# Substitutions in a minibinder against Mesorhizobium RimI

The target is the ribosomal protein S18 acetylase RimI from Mesorhizobium: MFVRTASERDLPEASRLIGESLHAAYDAIYGADMVDGIARALYSRAALKTAIGRPLSEFLVADDGVAIAGVAFAAAPDDNDRVVDVLGLYVLPALQGRGIGGMLLQELEESFFETERIRLEVDARNLRALGFLEGEGYERKGERREEVLQATLVTLDKSLV

The starting minibinder has 63 residues: MKKEEKTSEEIVKEIIEFLKEHRSDKKSIKKLAAFLELKARNGGSAEYFQAALDELKEEAKKK

Predicted complex (target, then binder):
């Protein structure tokens, strides 16, 4: 298992992987139909191709020599290059709990040389993601409500300096 | 010719309008719209959302 930069050839498999991971994490929270809509609207091959080309960004895959086991991507906001937002971190459900997410996240953290902080936002009901991030040294920094989703969104970050 | 770059939020509104034309459940669209707006605020680029909209439109043409 090794982490490498994604190429366009990875994107069909990455899109499928993200869809599977979203369903496993969020079907019980949002419902399968909404999760399918999210996957099709936000994580299509075309959208991911745009993510690969984004300035001040990294798009990584975990490669087991046969298939992609996970993906991660992050970018600096337009107005602050000392912070990086993780825009996606996904591991195939059957392969979770094997340190793959940690390998991807640690490589993202090392890919941004001028960055002082890295941050994520997670639905509070995704207990697996929250436990994983805290185990990787992330701290909860704030919460906000989204009333239409009936969601509490937790911001976590980690100092890289 | 319109050379002004649309914001992520403006493009998300176009996605929402497109989905209203092509989905039957208004409640489902409202929740999906809220999620898309969160992603626009959390670092999604205008180019990202435009590519997503273009692909949705292309899928509709194949029907």
């Amino acid at each position: 298992m090794f982490v490498r930069t994604a190429s366009e050839r990875d994107l069909p498999e990455a899109s499928r992987l993200i869809g599977e991971s979203l369903h496993a994490a969020y079907d019980a929270i949002y419902g399968a139909d909404m999760v399918d809509g999210i996957a099709r609207a936000l994580y299509s091959r075309a959208a991911l191709k745009t993510a690969i080309g984004r300035p001040l960004s990294e798009f990584l895959v975990a490669d087991d020599g046969v298939a992609i086991a996970g993906v991660a991507f992050a970018a600096a906001p337009d107005d602050n290059d000392r912070v990086v937002d993780v825009l996606g971190l996904y591991v195939l459900p059957a392969l979770q709990g094997r340190g793959i997410g940690g390998m991807l996240l640690q490589e993202l953290e090392e890919s941004f040389f001028e960055t002082e902080r890295i941050r994520l936002e997670v639905d509070a009901r995704n207990l697996r993601a929250l436990g994983f991030l805290e185990g990787e040294g992330y701290e909860r920094k704030g919460e906000r409500r989204e009333e239409v989703l009936q969601a509490t969104l937790v911001t976590l970050d980690k100092s890289l300096v | 010719m319109k050379k002004e770059e649309k914001t992520s939020e403006e493009i998300v509104k176009e996605i929402i309008e497109f989905l209203k034309e092509h989905r039957s459940d208004k409640k489902s669209i409202k929740k999906l719209a809220a999620f898309l707006e969160l992603k626009a605020r959390n670092g999604g680029s205008a180019e990202y959302f435009q590519a997503a909209l273009d692909e949705l439109k292309e899928e509709a043409k194949k029907k």

The site centers on a helical stretch of the target bearing Met34, Gly37, Ile38, Ala41 and Leu42. Binder helix 2 lies against it and reaches the target's Glu121, Val148, Leu149 and Leu153, while helix 3 meets the region from target Leu42 to Ala51.

Nothing here is measured: structures and outcomes alike come from a structure prediction model. Each design modifies the running best, initially the starting sequence.

## L19F

Binder Leu19, in helix 1, has no consistent contact with the target. With phenylalanine there, the design comes out ahead in the prediction and becomes the running best. The ring reaches target Gly37, probably covering helix surface that glycine leaves exposed.

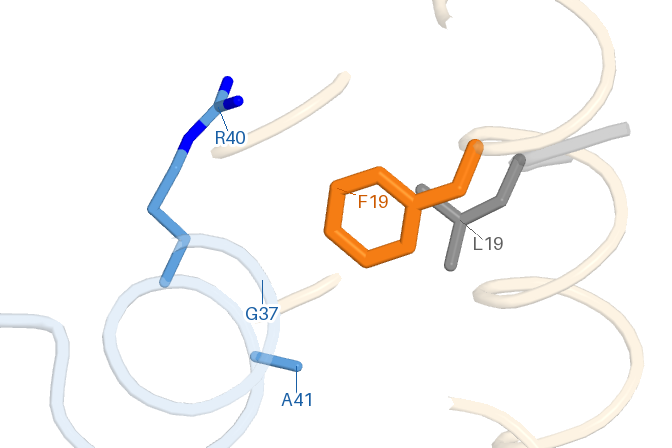
L19F near target Gly37, Arg40 and Ala41, with the old side chain gray, the new one orange and target residues blue. Here and below, any dashes link polar atoms that lie close in one sampled model; a bond that most other predictions lack is treated as absent in the text.

## K30E/K31E/K39R

These helix 2 lysines rest on target Val148, Met34 and Leu42, respectively. The predicted effect is strongly negative, and the binder can no longer be placed reliably. Reversing two neighboring charges may contribute, but no substitution is isolated.

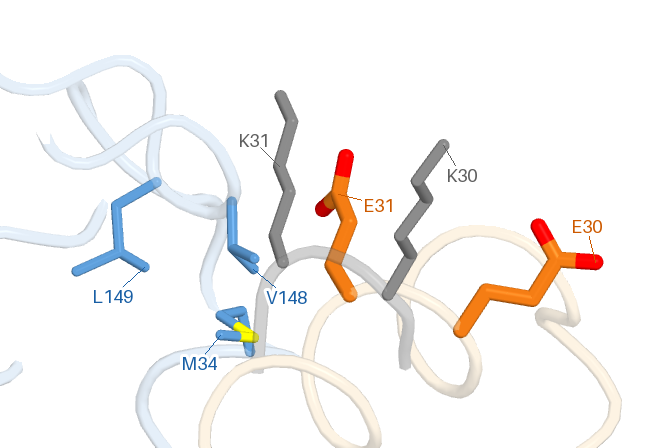
K31E and K30E beside target Met34, Val148 and Leu149.

## S28R/A34L/E47I

Binder Ser28 hydrogen-bonds to target Asp33, Ala34 sits against target Val148 and Leu149, and Glu47 meets target Thr50. The design falls far behind in the prediction, with no dependable binding mode. One possibility is that leucine crowds the target loop where alanine fits.

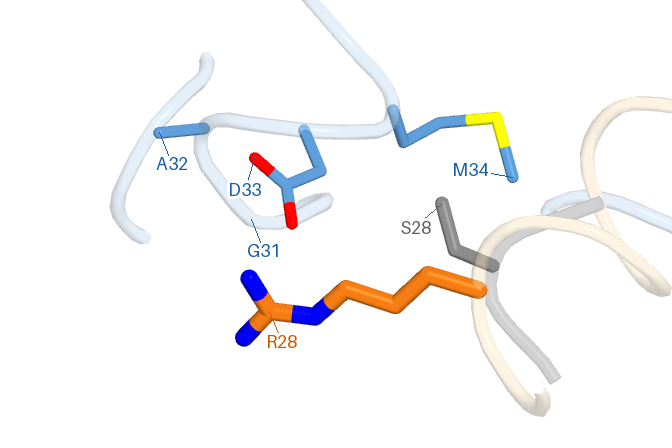
S28R near target Asp33 and Met34.

## N42S

Binder Asn42, at the end of helix 2, hydrogen-bonds to target Glu121. The predicted effect is about neutral, so asparagine stays. Serine bonds to target Arg144 instead, apparently trading one polar contact for a comparable one.

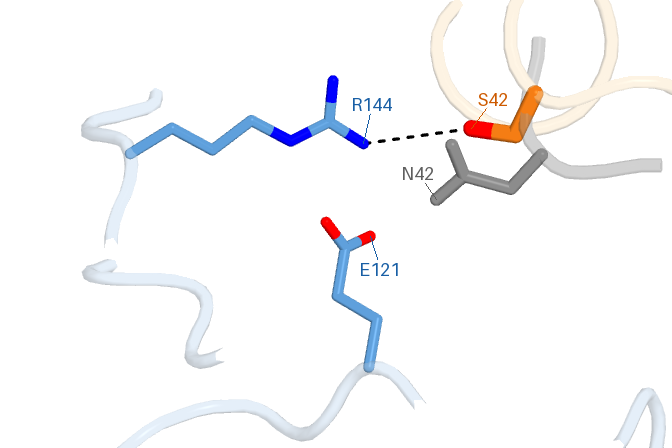
N42S with target Glu121 and Arg144.

## L36W

Binder Leu36 lies in helix 2 against target Ala41 and Leu42. Tryptophan is expected to reduce affinity sharply. The modelled placement becomes uncertain, and the indole is plausibly too large for the space between the helices.

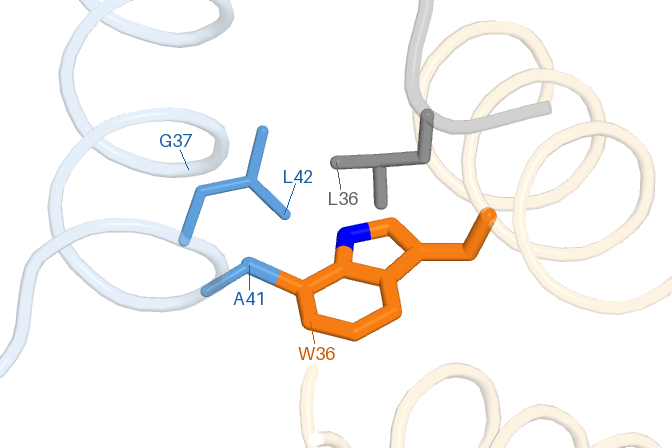
L36W facing target Gly37, Ala41 and Leu42.

## K30V/A34N/E47N

Binder Lys30 and Ala34 contact the target's Val148 loop, and Glu47 contacts target Thr50. This combination comes out far behind in the prediction, without a trustworthy pose. A polar asparagine may suit that hydrophobic loop poorly, though the other substitutions could be responsible.

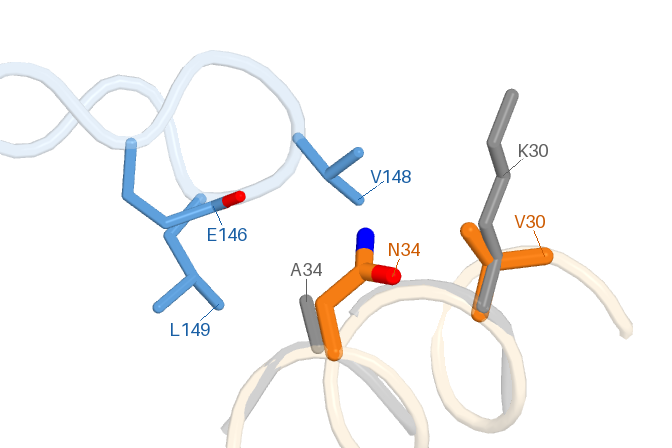
A34N and K30V, overlaid on the earlier pose, near target Val148 and Leu149.

## A51V/E55N

In helix 3, binder Ala51 and Glu55 both touch target Ala46, and Glu55 hydrogen-bonds to its backbone and to target Ser44. The predicted effect is negative. The new contacts are unresolved; asparagine may be too short to preserve those bonds, or valine too bulky.

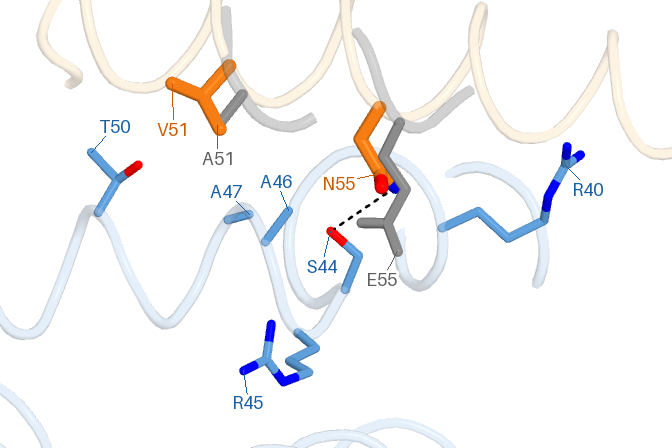
E55N and A51V near target Ser44, Ala46 and Thr50.

## R23L/D25S/K31A

In a binder loop, Arg23 forms salt bridges with target Asp33 and Asp36, while Asp25 sits near the like-charged Asp33. Binder Lys31 touches target Met34. Predicted affinity drops steeply, and no clear pose emerges. Losing the salt bridges may outweigh any relief from repulsion.

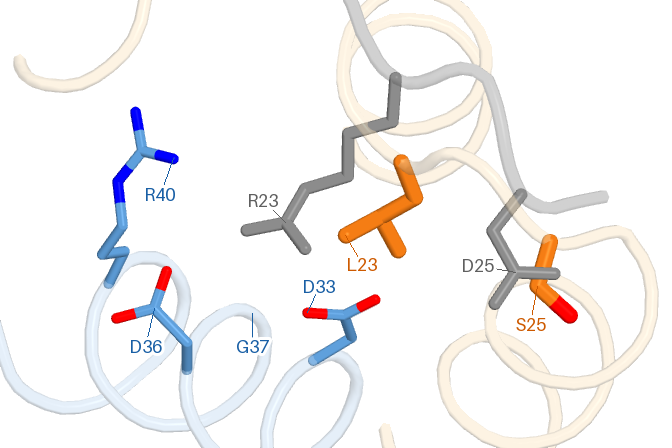
R23L and D25S beside target Asp33, Asp36 and Arg40.

## K31W/N42M

Binder Lys31 leans on target Met34, and Asn42 bonds to target Glu121. The pair lands far behind in the prediction, with its position unsettled. Crowding by tryptophan and loss of the polar contact are both plausible causes. The running best still carries only L19F.

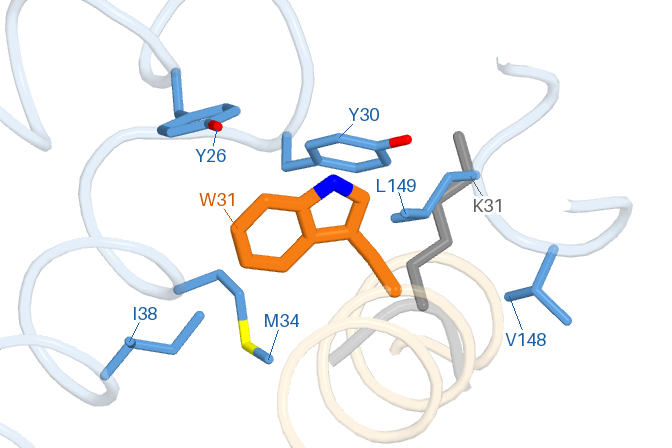
K31W among target Tyr30, Met34, Ile38 and Leu149.

## L38V/S45T/Y48W

Binder Leu38 touches target Leu153, and loop residue Ser45 has no regular partner. Tyr48, in helix 3, contacts target Leu42, Ala47 and Ala51 and hydrogen-bonds to the Leu42 backbone. The predicted effect is positive, and all three substitutions carry forward.

Trp48 keeps that bond and reaches target Tyr43, Phe73 and Leu87. Val38 retains the Leu153 contact, while Thr45 grazes target Arg54. An indole that fills more hydrophobic space while still donating a hydrogen bond is an attractive explanation, but it is not tested alone.

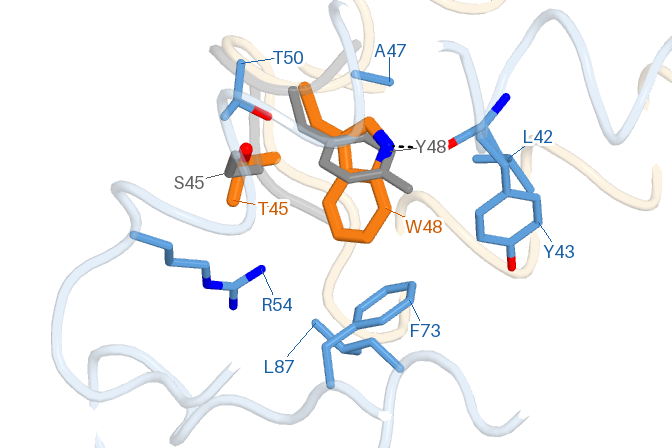
Y48W and S45T with target Leu42, Tyr43, Arg54, Phe73 and Leu87.

## V38L/G44V/K63R

Binder Val38 meets target Leu153, whereas Gly44 and the terminal Lys63 make no lasting contact. This design comes out ahead in the prediction and takes over as running best. The restored Leu38 still touches Leu153, and Arg63 stays free. Loop residue Val44 now reaches target Leu42, which may add useful hydrophobic burial.

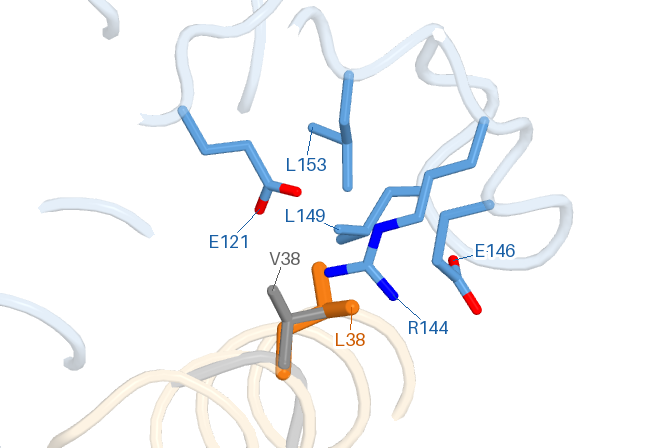
V38L near target Leu149 and Leu153.

## D25S/A52F/E55I

Binder Asp25 lies near target Asp33, Ala52 rests on target Ala41, and Glu55 bonds to target Ser44 and Ala46. Together the substitutions are expected to reduce affinity greatly, and they are dropped. With no reliable pose, a phenylalanine clash or the loss of hydrogen bonds remains conjecture.

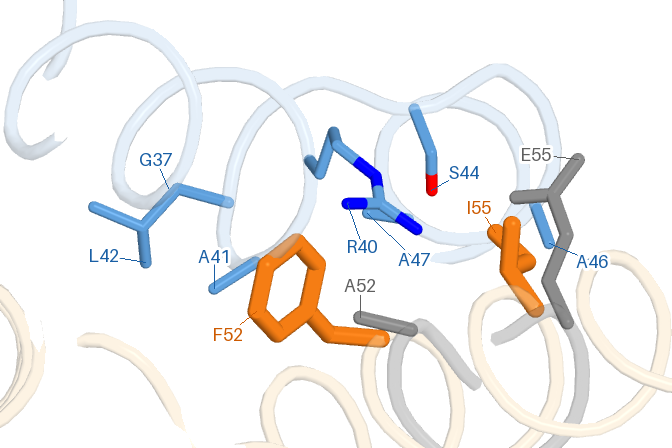
E55I and A52F, overlaid on the earlier pose, near target Ala41, Ser44 and Ala46.

## L36F/L38V

Binder Leu36 contacts target Ala41 and Leu42, and Leu38 contacts target Leu153. The pair is expected to enhance affinity and joins the running best.

Both positions keep their partners, but the surroundings shift. Binder Lys31, Asn42 and Leu56 gain packing against target Leu149, Glu121 and Ala41, respectively. Binder Phe19 loses target Arg40, and Phe35 and Val44 lose target Leu42. Phenylalanine may reseat the helix in a space too tight for tryptophan, although Val38 could share the credit.

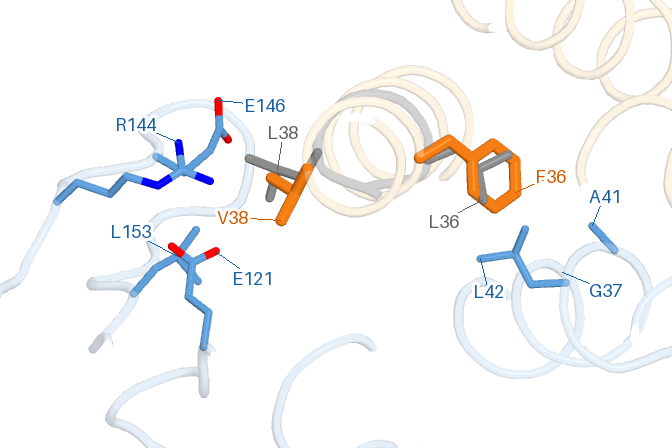
L38V and L36F with target Ala41, Leu42 and Leu153.

## E4P/K13E/E55H

Binder Glu4 and Lys13 lack stable target contacts, while Glu55 bonds to target Ser44 and Ala46. The prediction comes out about level, leaving the running best unchanged. His55 rests against Ser44 without those bonds, and binder Ala51 loses target Ala46. The glutamate's hydrogen bonds thus seem replaceable.

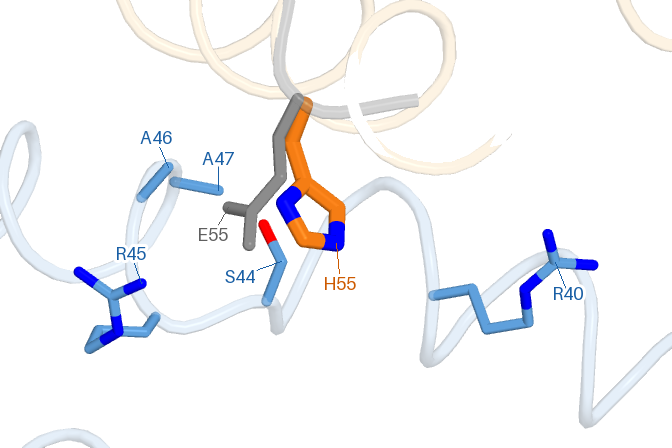
E55H near target Ser44 and Ala46.

## S28V/K30E/K31G/E55H

Binder Ser28 now touches target Met34, Lys30 brushes target Val148, and Lys31 contacts target Met34 and Leu149. Glu55 holds its bonds to target Ser44 and Ala46. The predicted effect is positive, and all four are kept.

Val28 covers target Asp33 and Met34, and His55 lies against Ser44 and Ala46. Glu30 and Gly31 make only glancing contacts, and binder Arg23 loses its salt bridge to target Asp36 but also its proximity to the like-charged Arg40. Since E55H also appears in a neutral design, the gain may originate in helix 2.

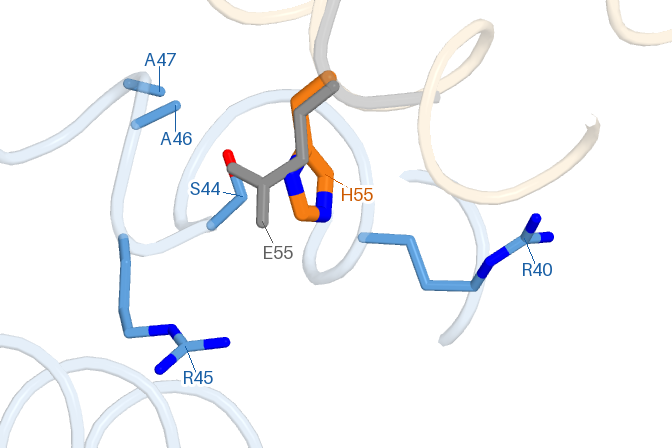
E55H alongside target Arg40, Ser44 and Ala46.

## K2R/I11L/K39Q

Of binder Lys2, Ile11 and Lys39, only the last contacts the target, at Leu42. Predicted affinity is essentially unchanged, and nothing is adopted. Gln39 keeps that contact, probably because its methylenes serve much as lysine's do; the other two remain unengaged.

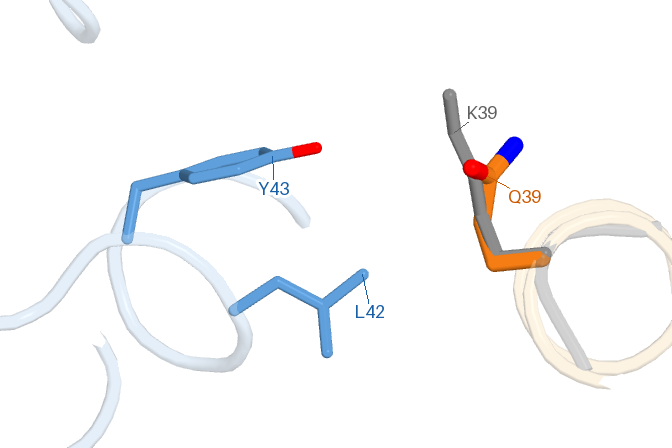
K39Q beside target Leu42 and Tyr43.

## F19Y/A34I/F49I/A51L

Binder Phe19 covers target Gly37, Ala34 meets target Val148 and Leu149, Phe49 touches target Leu42, and Ala51 skims target Ala46, Ala47 and Thr50. The predicted effect is strongly negative, with no credible placement. Enlarging two interface alanines may cause crowding, and removing the Phe49 ring may cost packing.

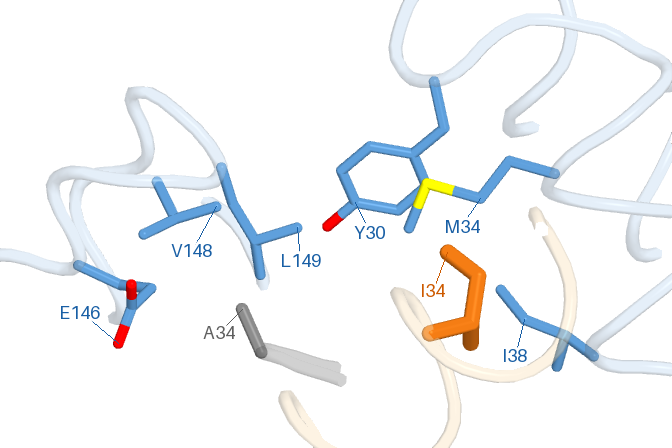
A34I, overlaid on the earlier pose, near target Val148 and Leu149.

## K39Q

Here binder Lys39, which lies on target Leu42, changes alone. The design roughly ties in the prediction, so lysine remains. Glutamine preserves the contact and binder Arg41 gains one with target Arg144, suggesting that the charge at 39 is dispensable.

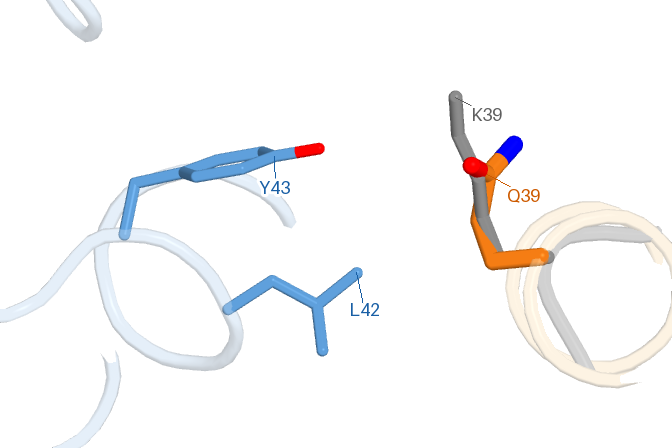
K39Q with target Leu42 and Tyr43.

## L32M/N42W/A51T

Binder Leu32 contacts target Met34, Gly37 and Ile38, Asn42 bonds to target Glu121, and Ala51 lightly touches the target's Ala46 helix. The design comes out behind in the prediction and is set aside.

Met32 loses target Ile38. Trp42 spreads across target Asp85, Arg119, Leu120 and Glu121 without the hydrogen bond, while Thr51 gains a bond to target Thr50. The added contacts may not repay the lost packing and the cost of covering charged groups.

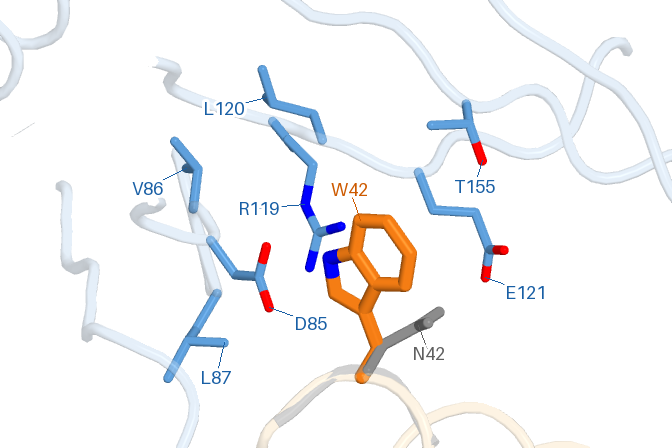
N42W near target Asp85, Arg119, Leu120 and Glu121.

## L19F/S28V/K30E/K31G/L36F/L38V/G44V/S45T/Y48W/E55H/K63R

The overall best is the design reached with S28V/K30E/K31G/E55H: MKKEEKTSEEIVKEIIEFFKEHRSDKKVIEGLAAFFEVKARNGVTAEWFQAALDHLKEEAKKR

It comes out far ahead of the start in the prediction, with a confidently modelled interface.

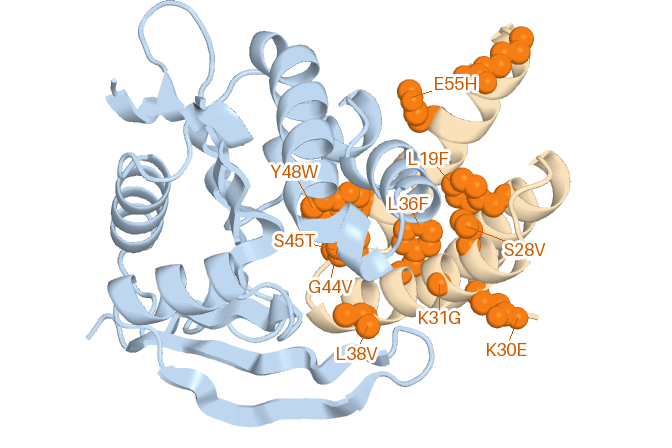
The final complex, with the target pale blue, the binder pale orange and side chains that differ from the start as orange spheres.

## What this target wants from a binder

The predictions favor hydrophobic coverage of the target helix from Met34 to Leu42, supplied by binder Phe19, Val28, Leu32, Phe35, Phe36, Phe49, Ala52 and Leu56. Only Phe19 shows a gain in isolation. Binder Trp48 pairs a backbone hydrogen bond with reach toward target Phe73 and Leu87.

Elsewhere on the binder, they favor a small polar residue at 42 and accept leucine or valine at 38, lysine or glutamine at 39, and glutamate or histidine at 55.

They disfavor tryptophan at 36. Every design that enlarges binder Ala34, Ala51 or Ala52 also falls behind, as do those with tryptophan at 31 or a bulky hydrophobic residue at 42. Those changes always come with others, so keeping these positions small is a precaution rather than an established rule.